# Tuning a minibinder against a DnaB family helicase loader

The starting design is a 72-residue, three-helix minibinder, modelled against the DnaB family helicase loader of Tetragenococcus muriaticus.

Target sequence, possibly one domain of the protein: MDEQDDDEVRRFNTLRQTGFSENDIQLIKIAQNTAPMDFLQAIKNEKHNYVTDQETWTMKTLVERSPLPNSVINVLVHYVLVIKKNSFLQANFINQIATNWSELEIISPEQAIKHVRSLVKEAKNKPNKKTNSTSKKSQPVRKETLPDWVDNPTEEVEDPEVQEEINQKLQDYLKRKEGEN

Starting design: MKKKKKSKASEMMERALSIFLFIMKSGSSSPYVKIFIKLLDAALAIKASGSSSDDDEKELAELLEKLLKRIR

The two are predicted to dock like this:
């Protein structure tokens, strides 16, 4: 059997069983399949900004010199720009973290995510200035640290017709692929 | 002025990342999580098989773009 290796599917199922969330799994999948410059560009686009020449140089230097795999570099960039919410990829800061992660032998995106989870947990154990619901205008449901998607809205979706259309077209696509072989 | 043409696979992954980032910002209550998971898996399957068909890549890119426009 020389078709594609199913080890990735089994790997992700194992990660789910060991406590990785679907959000973690999606980040891993994206991080493994996106070049670091494209990953950085997409994050900056979502923040309504651009990649500066300094950030381009920082990223290229990191990719060239760091022993970290591209997938781990992508998790690191996500940590700095999305989780820590820094506006700029500061060379000294990211290089310091990259060096530390290399010394810790973080060589896979799941190891990187687990490490980030520990860092975030430590930050929450310190005095918090505002860590309860930062946006208090929505659902009356209050969950402290429930990690999964248990807050499924039972409220109406604003445009369920578009969601159903997308789902229907995706199902049609998947049926065509099954029927081809 | 100086634009570089990206492959369709790169564009699909960038759109998938944009959707992921928005869903994470909206929290776990986003109604689009389940459809996004399915779309990402389909995109990865196409990327892994090599572009077996231009129609497949176009269809999936359109679905990703439609989802991205809806959630913004």
């Amino acid at each position: 059997m020389d078709e594609q290796d199913d080890d990735e599917v089994r790997r992700f199922n194992t990660l789910r069983q060991t406590g990785f969330s679907e959000n973690d799994i999606q980040l891993i999948k994206i991080a493994q399949n996106t070049a670091p410059m494209d990953f950085l560009q997409a994050i900056k686009n979502e923040k309504h900004n651009y990649v500066t020449d300094q950030e381009t140089w920082t990223m290229k230097t990191l990719v060239e010199r760091s022993p970290l795999p591209n997938s781990v570099i992508n998790v690191l960039v996500h940590y700095v720009l999305v989780i820590k919410k820094n506006s700029f990829l500061q060379a000294n800061f990211i290089n310091q973290i990259a060096t530390n992660w290399s010394e810790l032998e973080i060589i896979s995106p799941e190891q990187a995510i687990k490490h980030v989870r520990s860092l975030v947990k430590e930050a929450k154990n310190k005095p918090n200035k505002k860590t309860n619901s930062t946006s208090k205008k929505s659902q009356p449901v209050r969950k402290e640290t429930l990690p999964d998607w248990v807050d499924n809205p039972t409220e109406e979706v604003e445009d369920p017709e578009v969601q159903e259309e997308i789902n229907q077209k995706l199902q049609d696509y998947l049926k065509r692929k099954e029927g081809e072989n | 002025m100086k634009k570089k043409k990206k492959s369709k696979a790169s564009e699909m992954m960038e759109r998938a990342l944009s959707i992921f980032l928005f869903i994470m910002k909206s929290g776990s209550s986003s109604p689009y999580v389940k459809i996004f998971i399915k779309l990402l898996d389909a995109a990865l399957a196409i990327k892994a098989s090599g572009s077996s068909s231009d129609d497949d890549e176009k269809e999936l890119a359109e679905l990703l773009e439609k989802l991205l426009k809806r959630i913004r």

Binder helix 1 lies across a hydrophobic patch that includes target Leu27, Ile30, Phe39 and Ile43, bordered by the acidic Asp38 and Glu46. Helix 3 follows a target helix running from Val162 to Lys177, and helix 2 touches both regions.

All structures and binding outcomes here are computed, not measured. Each round is compared with the parent sequence, the best design up to that point, and substitutions always refer to the binder.

## Round 1: L40F

Binder Leu40, in helix 2, rests against target Gln26, Lys29 and Ile30. With phenylalanine here, predicted affinity falls sharply, and leucine stays.

The ring keeps target Lys29 and Ile30 but loses Gln26. Helix 1 gains a contact with target Ala42 while losing others, including the hydrogen bond from binder Ser10 to target Asp38. The extra bulk probably shifts how the binder sits.

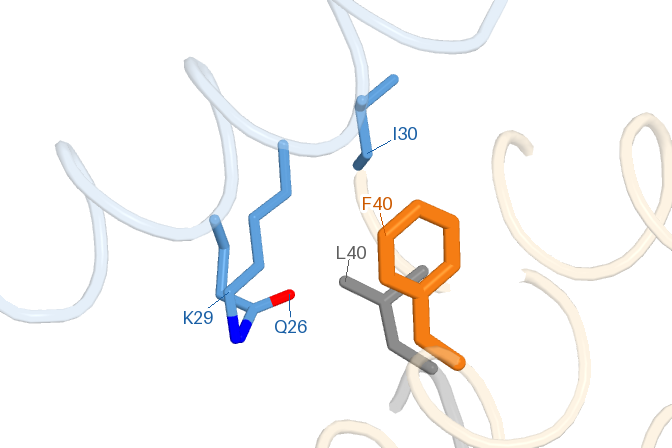
L40F, with the old side chain in gray, the new one in orange and target Gln26, Lys29 and Ile30 in blue. Throughout, dashed lines are the polar contacts of just the one model drawn; the description keeps to bonds found in a majority of the models.

## Round 2: I35H

Binder Ile35, also in helix 2, touches target Ile166 and Asn167. Histidine ranks worse and is dropped.

It keeps both contacts and hydrogen-bonds to the backbone of target Gln163. However, binder Pro31 loses its backbone hydrogen bond to that glutamine, and binder Leu63 leaves target Ile166. A new polar contact may not repay the disturbance around it.

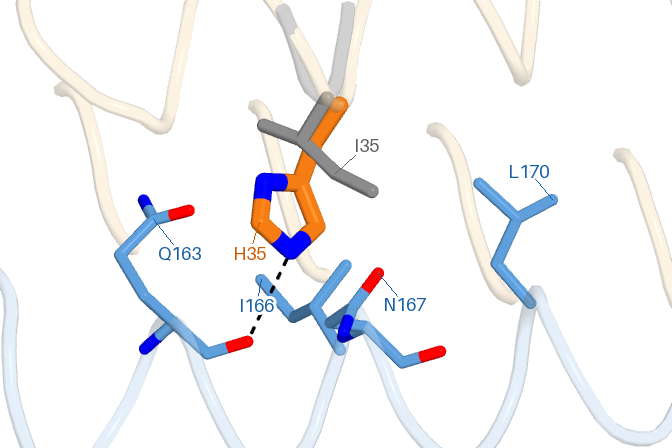
I35H beside target Gln163, Ile166, Asn167 and Leu170.

## Round 3: L63Y

In helix 3, binder Leu63 nestles among target Ile166, Lys169 and Leu170. Tyrosine is predicted to be harmful, so the parent sequence stands.

The new residue reaches only target Lys169, and binder Lys66 also loses target Ile166. The long, polar-tipped ring seems a poor fit for this aliphatic surface.

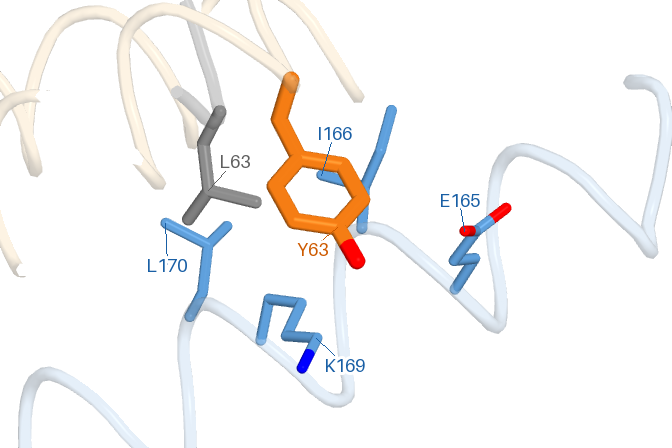
L63Y with target Glu165, Ile166, Lys169 and Leu170.

## Round 4: F20L

Binder Phe20, in helix 1, sits against target Asn23, Gln26, Leu27 and Ile30. Predicted affinity rises with leucine, and F20L enters the parent sequence.

Leucine keeps the same partners. Among several nearby shifts, binder Ala16 now reaches target Ile30, while binder Met13 moves from there to target Thr34. A smaller hydrophobic side chain may let the helix settle more comfortably.

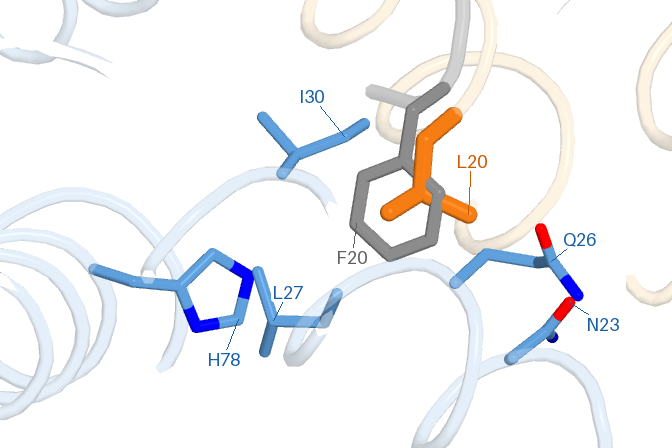
F20L among target Asn23, Gln26, Leu27, Ile30 and His78.

## Round 5: L20T

Threonine replaces binder Leu20, which contacts target Asn23, Gln26, Leu27 and Ile30. The variant ranks far worse, and leucine is retained.

No reliable bound arrangement emerges, so there are no new contacts to read. Threonine is short, polar and branched at its beta carbon, and could both underfill the site and weaken the helix.

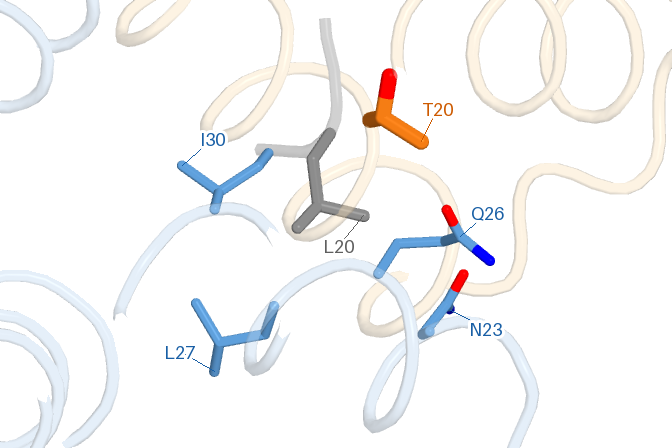
L20T laid onto the parent's pose, with target Asn23, Gln26, Leu27 and Ile30.

## Round 6: D56N

Binder Asp56, in helix 3, touches target Tyr173 and forms a salt bridge with Lys177, but lies near the target's like-charged Glu180. Asparagine leaves predicted affinity about level and is not adopted.

The amide stays on target Tyr173 and hydrogen-bonds to Arg176 and Glu180. These bonds and the relief of repulsion plausibly offset the lost salt bridge.

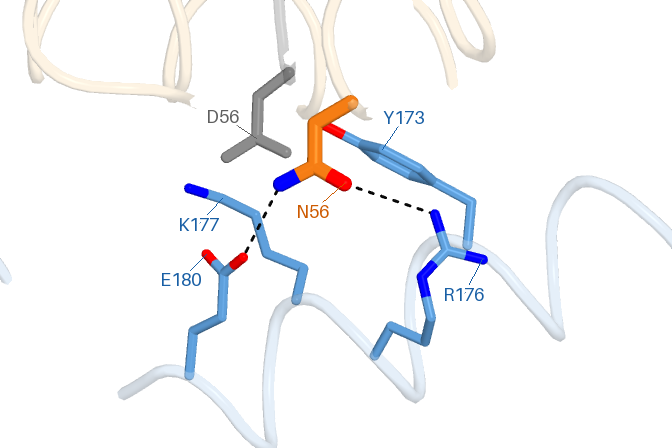
D56N near target Tyr173, Arg176, Lys177 and Glu180.

## Round 7: L20I + I37F + A42R

Binder Leu20 occupies its site by target Leu27 and Ile30. In helix 2, binder Ile37 touches target Gln26, and binder Ala42 only grazes target Tyr173 and Leu174. Predicted affinity falls steeply with the three substitutions, and none is kept.

The variant cannot be placed on the target with confidence. Beta branching at position 20 is a suspect, as with threonine, but so is the added bulk at 37 and 42, and their effects cannot be separated.

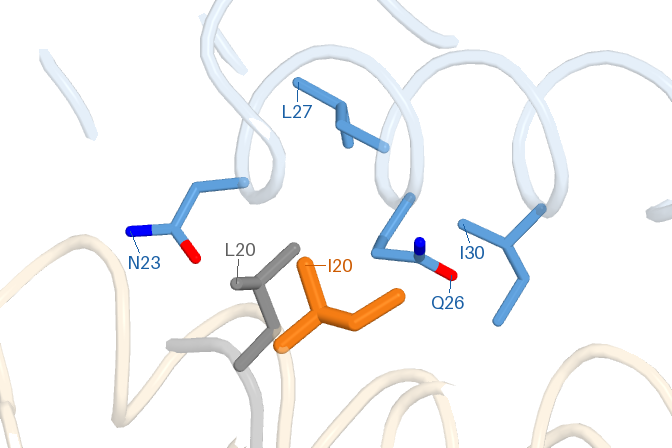
L20I with target Asn23, Gln26, Leu27 and Ile30.

## Round 8: R70T

Near the end of helix 3, binder Arg70 leans on target Val162. Threonine ranks better and is carried forward.

It keeps that contact, and binder Tyr32 gains a hydrogen bond to the backbone of target Asp159. Arginine has no salt bridge here, so a compact side chain may do the same job while letting its neighbours adjust.

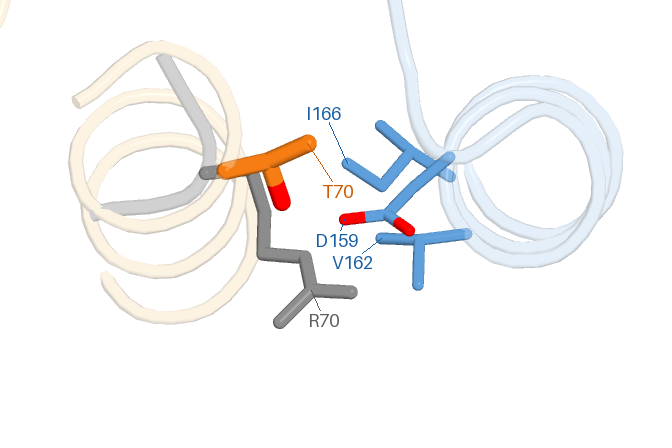
R70T beside target Asp159, Val162 and Ile166.

## Round 9: M24Q

Binder Met24, in helix 1, contacts target Asn23 and Trp149. Glutamine is predicted to be harmful in this parent sequence and is set aside.

It hydrogen-bonds to target His78 but gives up both of methionine's contacts, and binder Leu20 loses target Asn23. The lost packing probably outweighs the new bond.

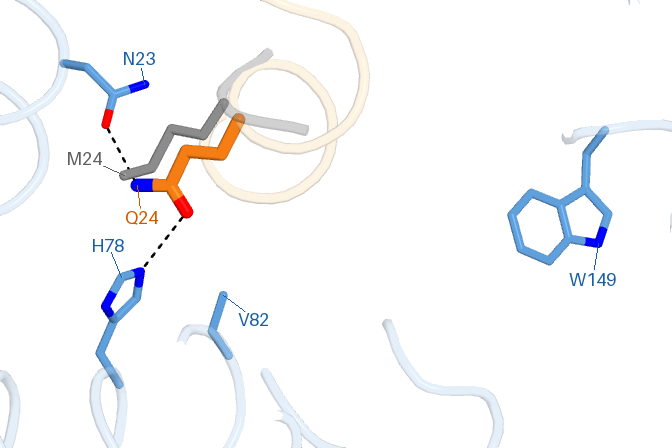
M24Q with target Asn23, His78, Val82 and Trp149.

## Round 10: E14R + Y32S + I35L

Binder Glu14, in helix 1, touches target Ala42 and the like-charged Asp38. In helix 2, binder Tyr32 contacts target Val157, Gln163 and the Asp159 backbone, while binder Ile35 now meets target Gln163 and Asn167. Together the substitutions are predicted to be helpful, and all three join the parent sequence.

Binder Arg14 forms a salt bridge with target Asp38, binder Ser32 hydrogen-bonds to target Glu158 and Gln163, and binder Leu35 lies against target Ile166 and Asn167. Turning repulsion into attraction is an appealing explanation, but the gain can only be credited to the set.

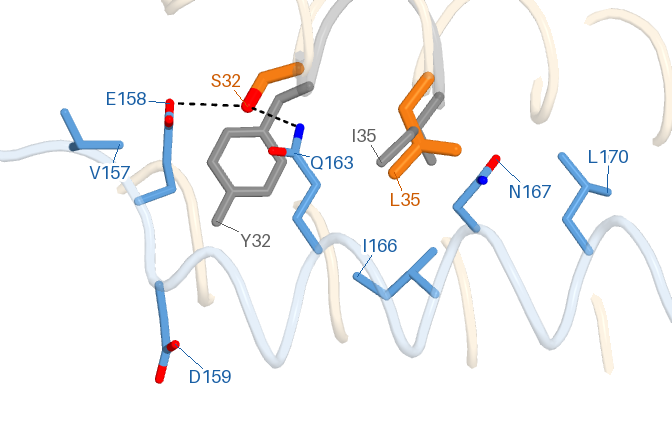
I35L and Y32S with target residues including Glu158, Gln163, Ile166 and Asn167.

## Round 11: K38Q

Binder Lys38, in helix 2, only brushes target Asn167 and Leu170 in this parent sequence. Glutamine is predicted to be harmless but offers no gain, so lysine remains.

The new side chain skims the same residues and target Gln171. Such a peripheral position probably contributes little with either residue.

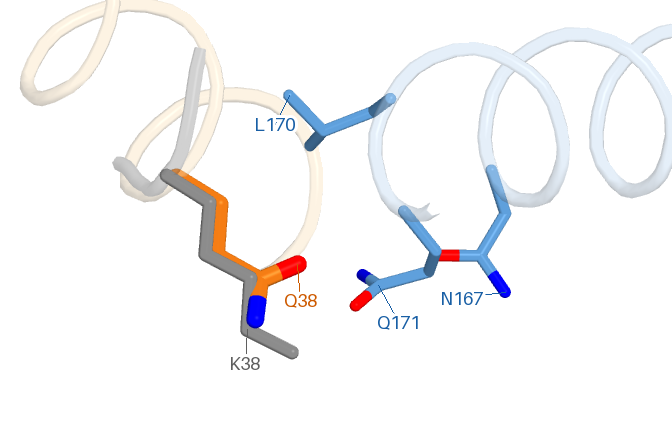
K38Q near target Asn167, Leu170 and Gln171.

## Round 12: M24Q + I46T + I71V

Binder Met24 now touches only target Asn23. Binder Ile46, in helix 2, rests on target Tyr173, and binder Ile71, in helix 3, has no consistent partner. The combination ranks about the same and is not taken up.

Binder Gln24 hydrogen-bonds to target Asn23 and His78, and binder Thr46 to target Tyr173, while binder Val71 hardly reaches the target. The polar contacts may balance lost packing, including that of binder Ile37 on target Glu22.

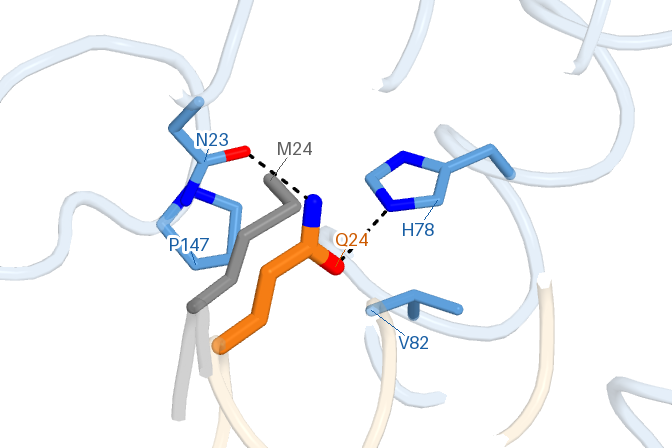
M24Q with target Asn23, His78, Val82 and Pro147.

## Round 13: M24Q

The same substitution now comes alone, at binder Met24 beside target Asn23. Predicted affinity is essentially unchanged, and methionine stays.

Glutamine keeps its hold on target Asn23 and hydrogen-bonds to it and to His78. Unlike in round 9, there is no contact with target Trp149 to lose, which may explain the milder result. A substitution's effect can depend on the surrounding sequence.

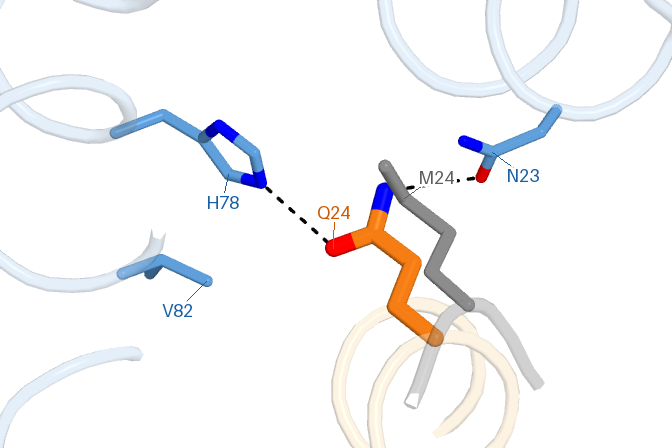
M24Q beside target Asn23, His78 and Val82.

## Round 14: L67F

Binder Leu67, in helix 3, touches target Ile166. Phenylalanine ranks about level with the parent sequence and is not kept.

The ring retains that contact and adds target Gln163, to which binder Thr70 now hydrogen-bonds. The contacts do not explain why these additions bring no benefit.

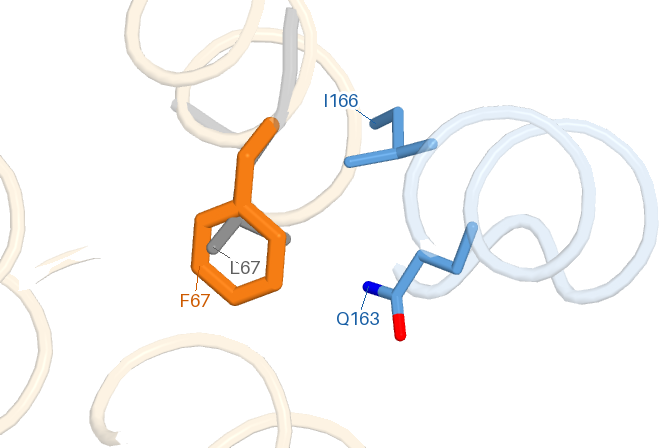
L67F against target Gln163 and Ile166.

## Round 15: L68K

Binder Leu68, in helix 3, makes no lasting contact with the target. Predicted affinity falls with lysine, so leucine is retained.

Lysine forms a salt bridge with target Glu46, but binder Arg72 loses its own bridge to that residue. Despite contacts gained elsewhere, the substitution seems mainly to trade one ion pair for another, while removing a leucine that may support the binder's fold.

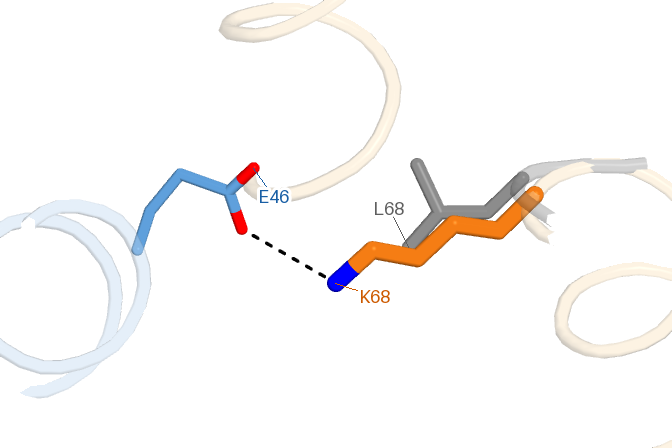
L68K with target Glu46.

## The resulting design

The best design is the one from round 10, carrying E14R + F20L + Y32S + I35L + R70T. It ranks far better than the start, and its interface is predicted with confidence.

Final sequence: MKKKKKSKASEMMRRALSILLFIMKSGSSSPSVKLFIKLLDAALAIKASGSSSDDDEKELAELLEKLLKTIR

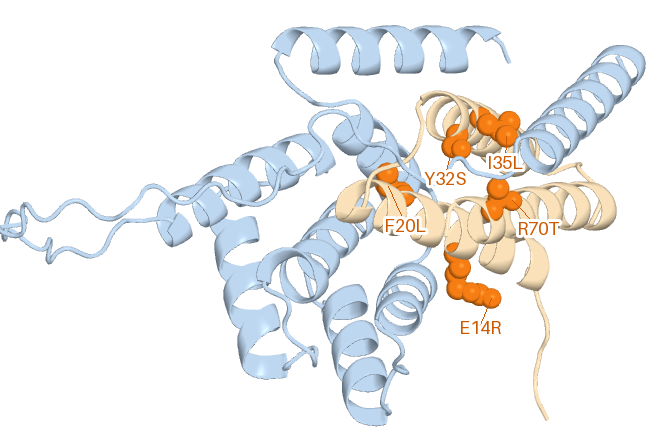
The whole final complex, with the target in pale blue, the binder in pale orange and the substituted side chains as orange spheres.

## What this target wants from a binder

The predictions favor medium-sized aliphatic side chains on two target surfaces. Around target Ile30 and Ile43, binder Met13, Leu17, Leu20, Leu21 and Leu40 carry the packing, with leucine the best residue tried at 20. Around target Ile166 and Leu170, binder Leu35, Leu39, Leu63 and Leu67 do the same.

At the edges, the favored design pairs opposite charges: binder Arg14 with target Asp38, binder Arg72 with target Glu46, and binder Asp41 with target Lys29. It also has small polar residues at binder positions 32 and 70, although Arg14, Ser32 and Leu35 are supported only as a group. Binder positions 38, 56 and 67 tolerate the substitutions tried, while methionine is the safer choice at 24.

The predictions argue against aromatic rings at binder positions 35, 40 and 63, threonine at 20 and lysine at 68. Above all, they favor preserving the hydrophobic fit over adding a hydrogen bond or salt bridge that displaces an existing contact.